The target was a starvation-inducible DNA-binding protein from Solirubrobacterales: MSTLSTDHHPTLRHADREAIGVELQAVLAILTDLALTGKHAHWNVQGPSFRALHLQLDELVDAWREAADTVAERAVALGHAPDGRIATIADQTPLPVLEAGPQLDRELLVALTRILTEAIGAIRERMDRLEDVDTVTADLLHGVVATLEEQTWMIRAQTA

The starting design was a 75-residue minibinder with three helices: MGRYGEVLRRYLREVLREYGIASLGLSRAEIRRVVKEEVPDFDPEDEEEAAEAYDDQREAYEEVREAAREAERRR

A model of the two together, with the target as the first chain:
Amino acid sequence: MSTLSTDHHPTLRHADREAIGVELQAVLAILTDLALTGKHAHWNVQGPSFRALHLQLDELVDAWREAADTVAERAVALGHAPDGRIATIADQTPLPVLEAGPQLDRELLVALTRILTEAIGAIRERMDRLEDVDTVTADLLHGVVATLEEQTWMIRAQTA
Amino acid sequence: MGRYGEVLRRYLREVLREYGIASLGLSRAEIRRVVKEEVPDFDPEDEEEAAEAYDDQREAYEEVREAAREAERRR
Repeated sequence: MSTLSTDHHPTLRHADREAIGVELQAVLAILTDLALTGKHAHWNVQGPSFRALHLQLDELVDAWREAADTVAERAVALGHAPDGRIATIADQTPLPVLEAGPQLDRELLVALTRILTEAIGAIRERMDRLEDVDTVTADLLHGVVATLEEQTWMIRAQTA
Repeated sequence: MGRYGEVLRRYLREVLREYGIASLGLSRAEIRRVVKEEVPDFDPEDEEEAAEAYDDQREAYEEVREAAREAERRR
């Protein structure tokens, strides 16, 4: 029987686990920001599309929270302690920030499309770095990205 | 006008032009990135410099946003 590492993962090098942890923490910050942003939008949306967006945003938030949990639990499995504290998330997220106050539905749709596009781009950059380090983690992020791209398409379709 | 204000106003005006007034909010990481790209000796890891950039962004944001709202009212 091969000797297991003392740092919680028997098959990955310590330096690789640290690198993966950094990438997963960055993705966690993005997804946590999305969930908070989605609730902010859900509370503040106004306009002809109110009912549709109000309900859709809650569904999106649920999905983003689930994705964040998946990413955080992968980090734990690799021996990294994910940091979900609000001050950390606020410092790490690269996403644009929705305006405070009421959100007109047409303007909200444009802002969300931009925010989601930025989130997808940021996650793809980190996913690409992981392809040569740990394909299992990269595959997990493929699922997150695919879901976000589908959601972005559905949001963008409402901007017509 | 703070040390980073003109860089941030210029960036915010580009954001306004491309994405509209509802898109002017910047995250802290975004502020650090934008300033670092244009001010080579900016140290985003220095708490005092970063805090200065955040204060400058707040001022730039209010200026750009108010000018945009004023322009819309005159139409």

The site comprised a target loop, T93 to E99, and its flanking helices, which carried D91 and R114. All structures and changes in binding described here came from computation, not from measurement.

The binder's first connecting loop lay along the target loop, with hydrogen bonds from G25 and S27 to the target backbone. Binder V15, Y19, S23 and E30 surrounded target R114, while binder R32 paired with target D91, and binder Y61 and R65 met target E99. Each candidate was built on, and compared with, the best design so far, called the baseline.

## Candidate 1: R9A, E14R, S23L

Binder R9 and E14, in helix 1, had no lasting target contacts, whereas S23 in the loop formed a backbone hydrogen bond with target R114. Predicted binding was improved, and all three replacements entered the baseline. L23 nestled against target L98, A111, R114 and I115, although the salt bridge from binder E30 to R114 was lost. A9 and R14 stayed out of the interface. Covering this largely nonpolar patch probably helped, but S23L was not tested alone.

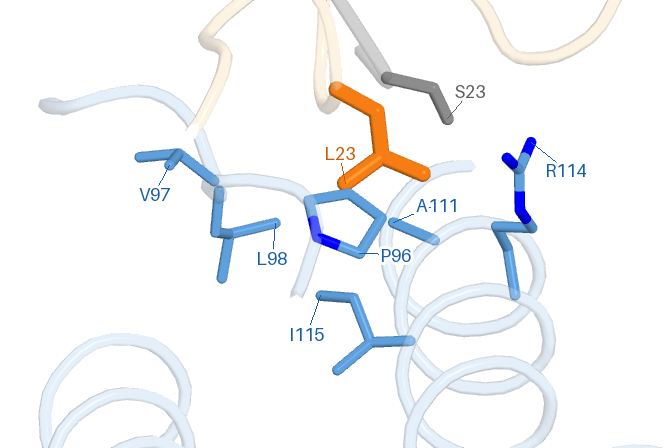
S23L is shown with the old side chain in gray, the new one in orange, and target residues including L98, A111, R114 and I115 in blue. Only one of the repeated predictions is pictured each time, with dashes for its possible hydrogen bonds; the description keeps to bonds found in a majority of the models.

## Candidate 2: Y19W, L24F, A29V

Binder Y19 lay against target R114 and hydrogen-bonded to it, L24 grazed target V97 and E99, and A29 in helix 2 rested on target P94. The candidate scored far below the baseline and could not be placed reliably on the target. All three side chains had grown, so crowding was a possible cause.

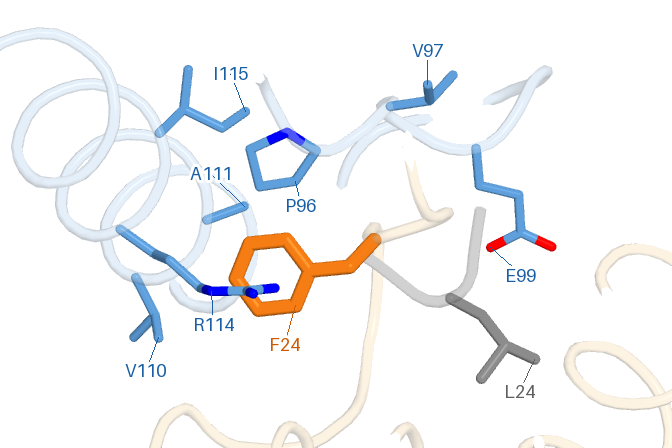
L24F is shown with target P96, V97, E99 and R114.

## Candidate 3: E47P

Proline replaced binder E47, a helix 3 residue outside the interface. The replacement was predicted to be strongly deleterious, and no dependable complex emerged. The contacts offered no explanation, although proline, which lacks a backbone amide hydrogen, may have disturbed the helix.

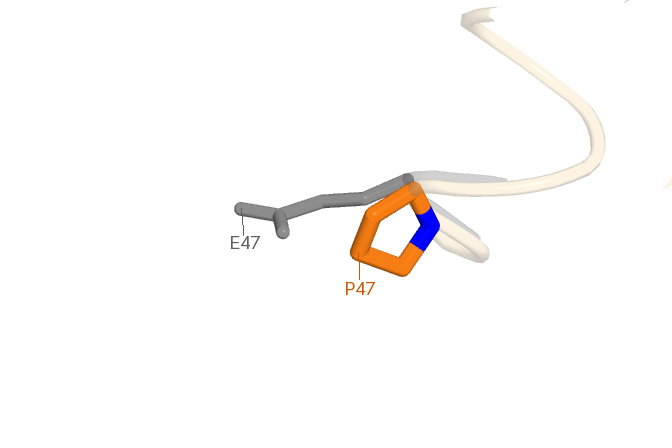
E47P is overlaid on the baseline pose, with no target residue near enough to draw.

## Candidate 4: A22S, L23V, Y61H

The backbone of binder A22 hydrogen-bonded to that of target E99, L23 covered the nonpolar patch, and Y61 in helix 3 also hydrogen-bonded to E99. Predicted binding was greatly reduced, and the binder's position became uncertain. Valine and histidine may have been too short to preserve the original contacts, but their effects could not be separated from that of A22S.

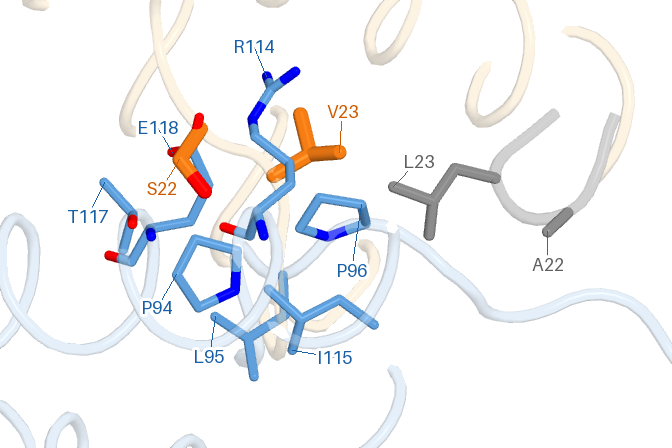
L23V and A22S are overlaid on the baseline pose near target P96, R114 and I115.

## Candidate 5: Y19E, L23F, S27P

These replacements involved binder Y19 beside target R114, L23 on the patch, and S27, which hydrogen-bonded to the backbone of target T93 and L95. The candidate underperformed badly in silico, with no well-defined binding mode. Proline removed the serine hydroxyl and glutamate an aromatic surface, and any attraction between E19 and R114 apparently did not compensate for the combined changes.

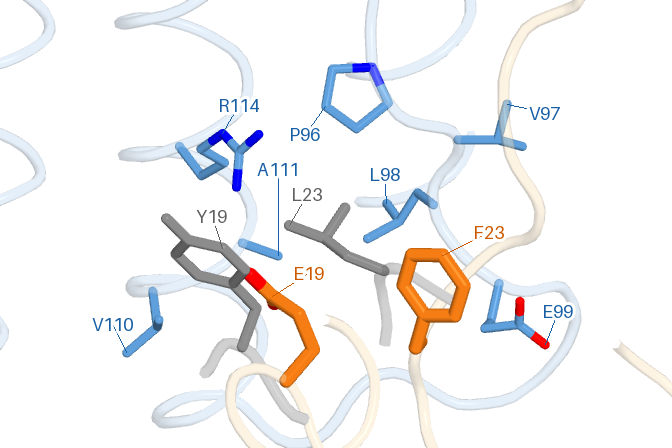
L23F and Y19E appear on the baseline pose with target L98, A111 and R114.

## Candidate 6: I21L, L23I, R65Y

Binder I21, in the loop, brushed target E99, L23 occupied the patch, and R65 in helix 3 formed a salt bridge with E99. The combination was expected to reduce affinity sharply, and its geometry was unresolved. Loss of the positive charge was one plausible cause, and altered side-chain branching in the loop another.

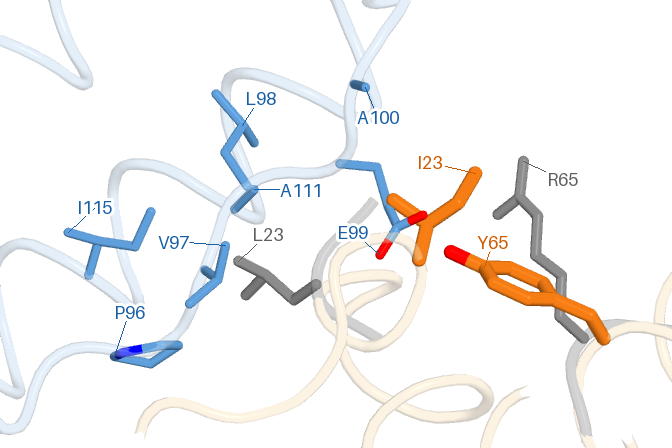
L23I and R65Y are superimposed on the baseline pose beside target L98, E99 and I115.

## Candidate 7: L24H, R28K, R65L

Binder L24 made glancing contact with target V97 and E99, as did R28 in helix 2 with target A90 and D91, while R65 paired with E99. This candidate scored far below the baseline and gave no trustworthy interface. Leucine could not retain the salt bridge, though the other replacements may also have contributed.

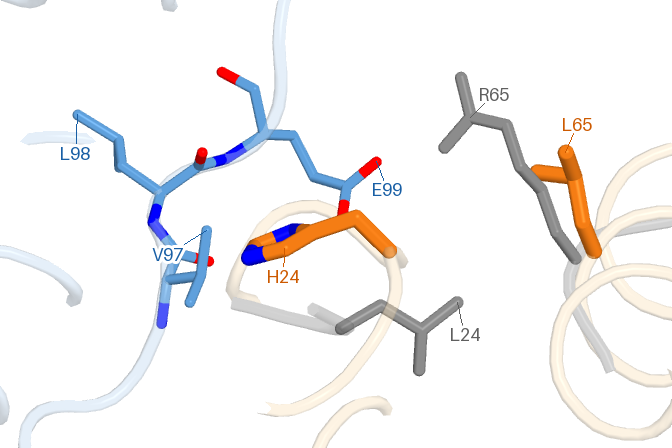
L24H and R65L are overlaid on the baseline pose with target V97, L98 and E99.

## Candidate 8: R65E

A single replacement reversed the charge of binder R65, the partner of target E99. Predicted binding was severely reduced, leaving the complex ill-defined. An attraction had presumably become a repulsion between carboxylates, consistent with the results for the candidates carrying tyrosine or leucine here.

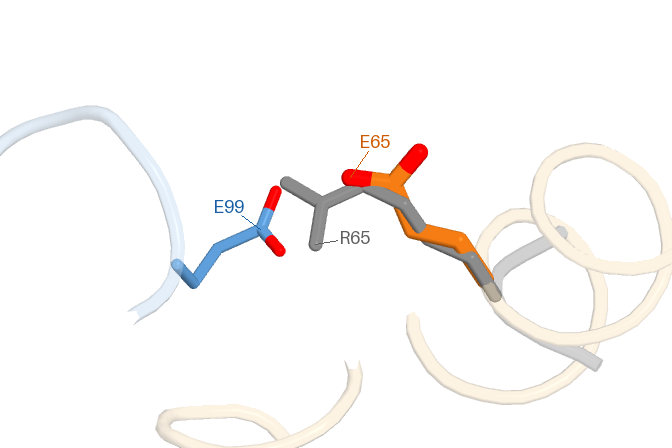
R65E is shown with target E99.

## Candidate 9: S27A, A29T, Y61F

Binder S27 hydrogen-bonded to the backbone of target T93 and L95, A29 lay against target P94, and Y61 hydrogen-bonded to target E99. Together the replacements were predicted to be highly deleterious, and no reliable arrangement was found. Removing the hydroxyls at 27 and 61 may have cost hydrogen bonds, while threonine may have crowded P94.

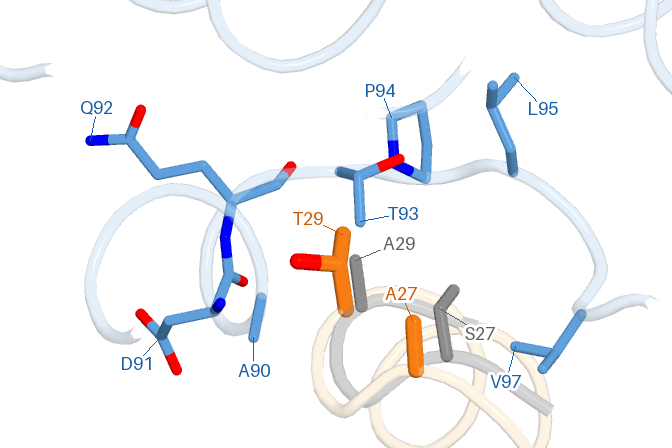
S27A and A29T appear on the baseline pose near target T93, P94 and L95.

## Candidate 10: L23F

Phenylalanine was introduced alone at binder L23, which contacted target L98, A111, R114 and I115. The candidate greatly underperformed in silico, and its contacts could not be assigned. Since candidates with valine or isoleucine here had also fared poorly, albeit with other replacements, shape seemed to matter beyond hydrophobicity.

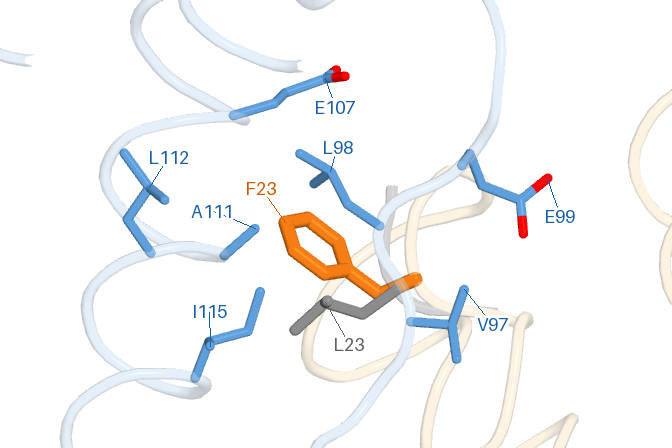
L23F is overlaid on the baseline pose among target L98, A111 and I115.

## Candidate 11: E30W

Binder E30, in helix 2, only skimmed target P94 to V97. Tryptophan in its place was expected to reduce affinity substantially, and the model gave no credible placement. The bulky indole may not have fitted beside the target loop.

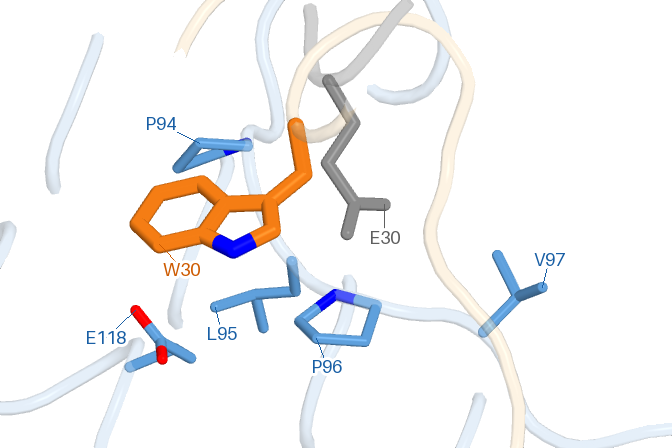
E30W is shown with target P94, L95, P96, V97 and E118.

## Candidate 12: Y19L, A22L, R28K

Binder Y19 engaged target R114, A22 shared a backbone hydrogen bond with target E99, and R28 lightly touched target A90 and D91. Predicted binding was much reduced, with the binder's orientation left in doubt. As in candidates 2 and 5, losing Y19 may have mattered, but it was never replaced alone, and added bulk at 22 was also a possible cause.

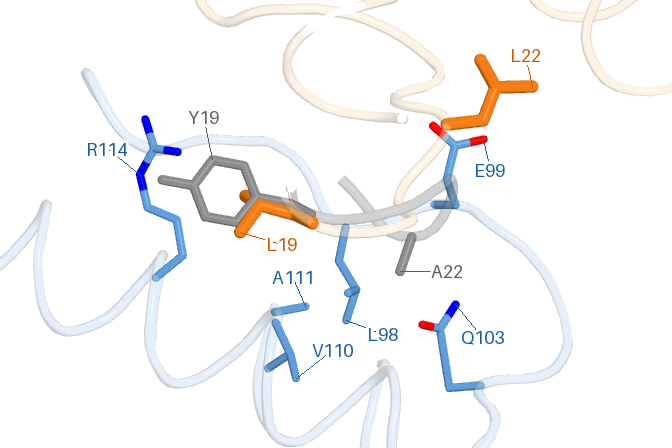
A22L and Y19L are superimposed on the baseline pose near target E99, A111 and R114.

## Candidate 13: I21N, L24S, Y61N

Polar residues replaced binder I21 and L24, both at the fringe of target E99, and asparagine replaced Y61, which hydrogen-bonded to it. The result scored far below the baseline and lacked a dependable pose. Removing so much nonpolar surface may have loosened the binder loop or its fit to the target.

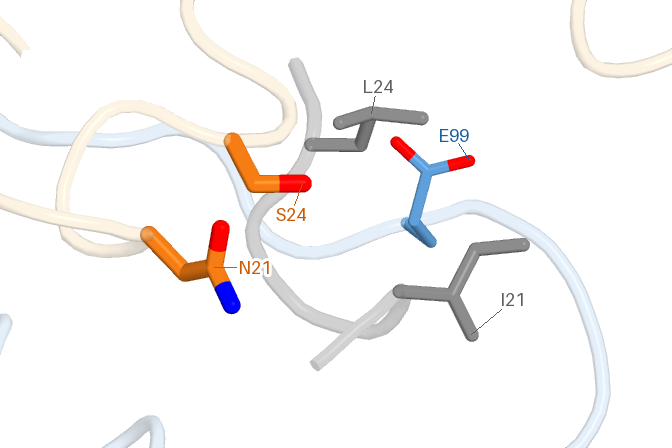
L24S and I21N appear on the baseline pose with target E99.

## Candidate 14: R32D

Binder R32, in helix 2, formed a salt bridge with target D91 and hydrogen-bonded to its backbone. Aspartate here was predicted to be severely deleterious, and no clear interface was obtained. Its short, negative side chain probably could not reach that backbone and would tend to repel D91.

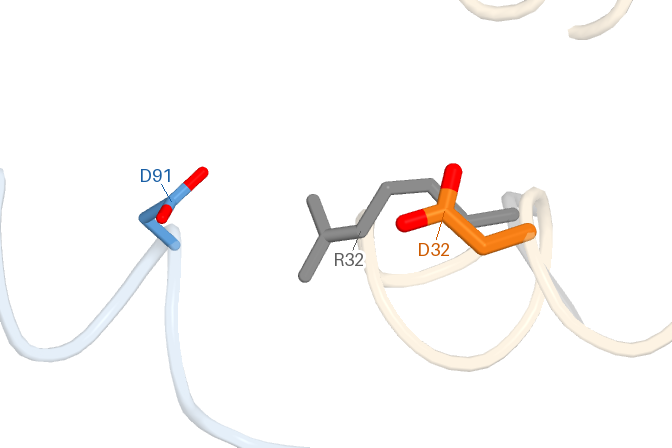
R32D is overlaid on the baseline pose beside target D91.

## Candidate 15: Q57Y

With candidate 1 still the baseline, tyrosine replaced binder Q57, a helix 3 residue without persistent target contact. The candidate outperformed the baseline in silico, and Q57Y was carried forward. Y57 made no persistent contact either, so the contacts did not explain the gain. An indirect effect on the binder's own packing was possible.

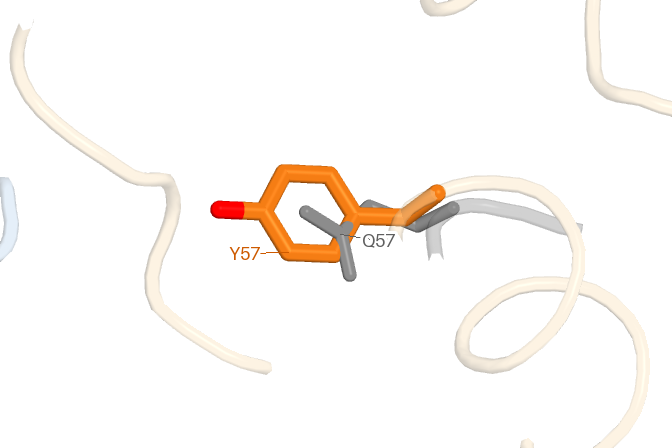
Q57Y is shown, with no target residue close enough to include.

## Candidate 16: G25M, S27W, R32N

Binder G25 shared a backbone hydrogen bond with target V97, S27 bonded to the backbone of target T93 and L95, and R32 paired with target D91. Predicted binding was drastically reduced, and the binder could not be positioned with confidence. Large side chains may have forced the two loops apart, while asparagine could not supply the salt bridge.

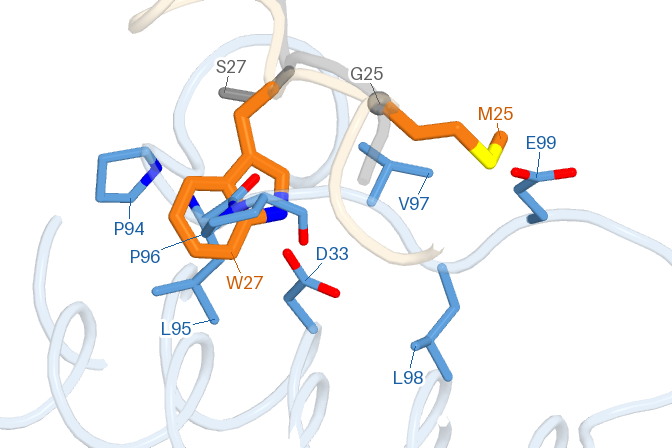
S27W and G25M appear on the baseline pose along target P94 to E99.

## Candidate 17: D55N

Binder D55, in helix 3 and outside the interface, was exchanged for its neutral amide counterpart. The candidate scored below the baseline and was set aside. N55 likewise made no stable target contact, leaving the result unexplained, though the charge may have served a role within the binder.

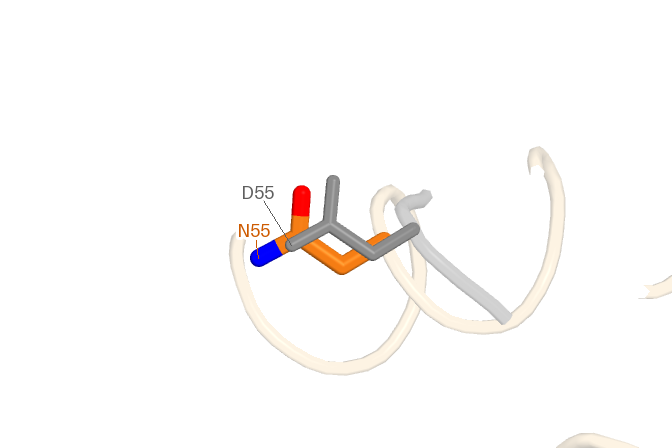
D55N is shown, with no target residue within drawing distance.

## Candidate 18: A22P

In the current baseline, binder A22 in the loop made only marginal contact with target E107. Proline here was expected to enhance affinity greatly, and it was retained. P22 settled against E107, binder L24 gained contact with target V97, R65 lay against target E99, and binder R69 formed a salt bridge with E99. Meanwhile Y19 lost its hydrogen bond to target R114, and S27 lost its packing against target T93 and its bond to target L95. Proline restricts backbone rotation, so it may have held the loop in a suitable shape while adding contact through its ring.

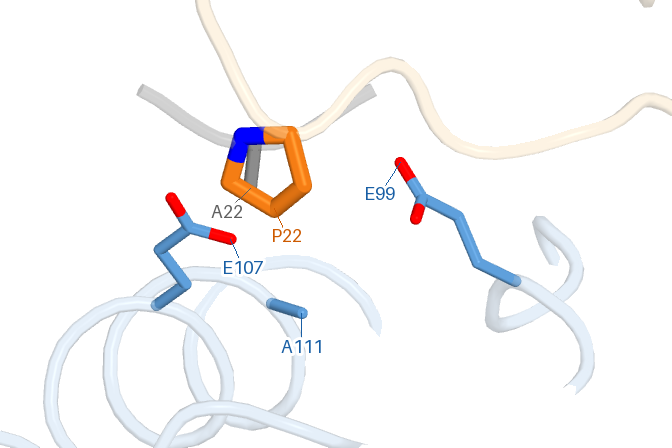
A22P is shown with target E99, E107 and A111.

## The resulting design

Candidate 18 was the best overall, carrying R9A, E14R, A22P, S23L and Q57Y: MGRYGEVLARYLRRVLREYGIPLLGLSRAEIRRVVKEEVPDFDPEDEEEAAEAYDDYREAYEEVREAAREAERRR

It scored far above the starting design, and its interface was predicted with confidence. In this model binder L24, rather than L23, covered target L98, A111, R114 and I115, along with P96 and V97. The loop had apparently shifted, possibly before A22P, since A22 had already moved from target E99 toward E107. Binder Y61 was no longer among the main contacts.

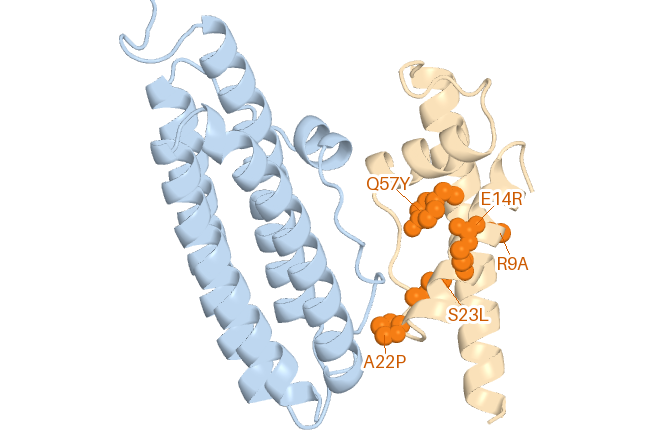
The whole final complex is shown with the target in pale blue, the binder in pale orange, and side chains that differ from the start as orange spheres.

For this target, the predictions favored a binder loop that placed leucine on the patch formed by target L98, A111, R114 and I115, from position 23 in earlier models and 24 in the final one. They favored proline at 22 against target E107 and, for unclear reasons, tyrosine at 57. The small binder residues G25 and S27 supplied hydrogen bonds to the target backbone, and aromatic Y19 lay against R114, although none of these three was tested alone. Around this centre, the predictions favored arginines facing the target's acidic residues: R32 at D91, R65 at E99, and R69 at E99 and E107.

They disfavored negative charge at binder positions 32 and 65, phenylalanine at 23 and tryptophan at 30. Away from the interface, they also disfavored proline at 47 and, less strongly, asparagine at 55.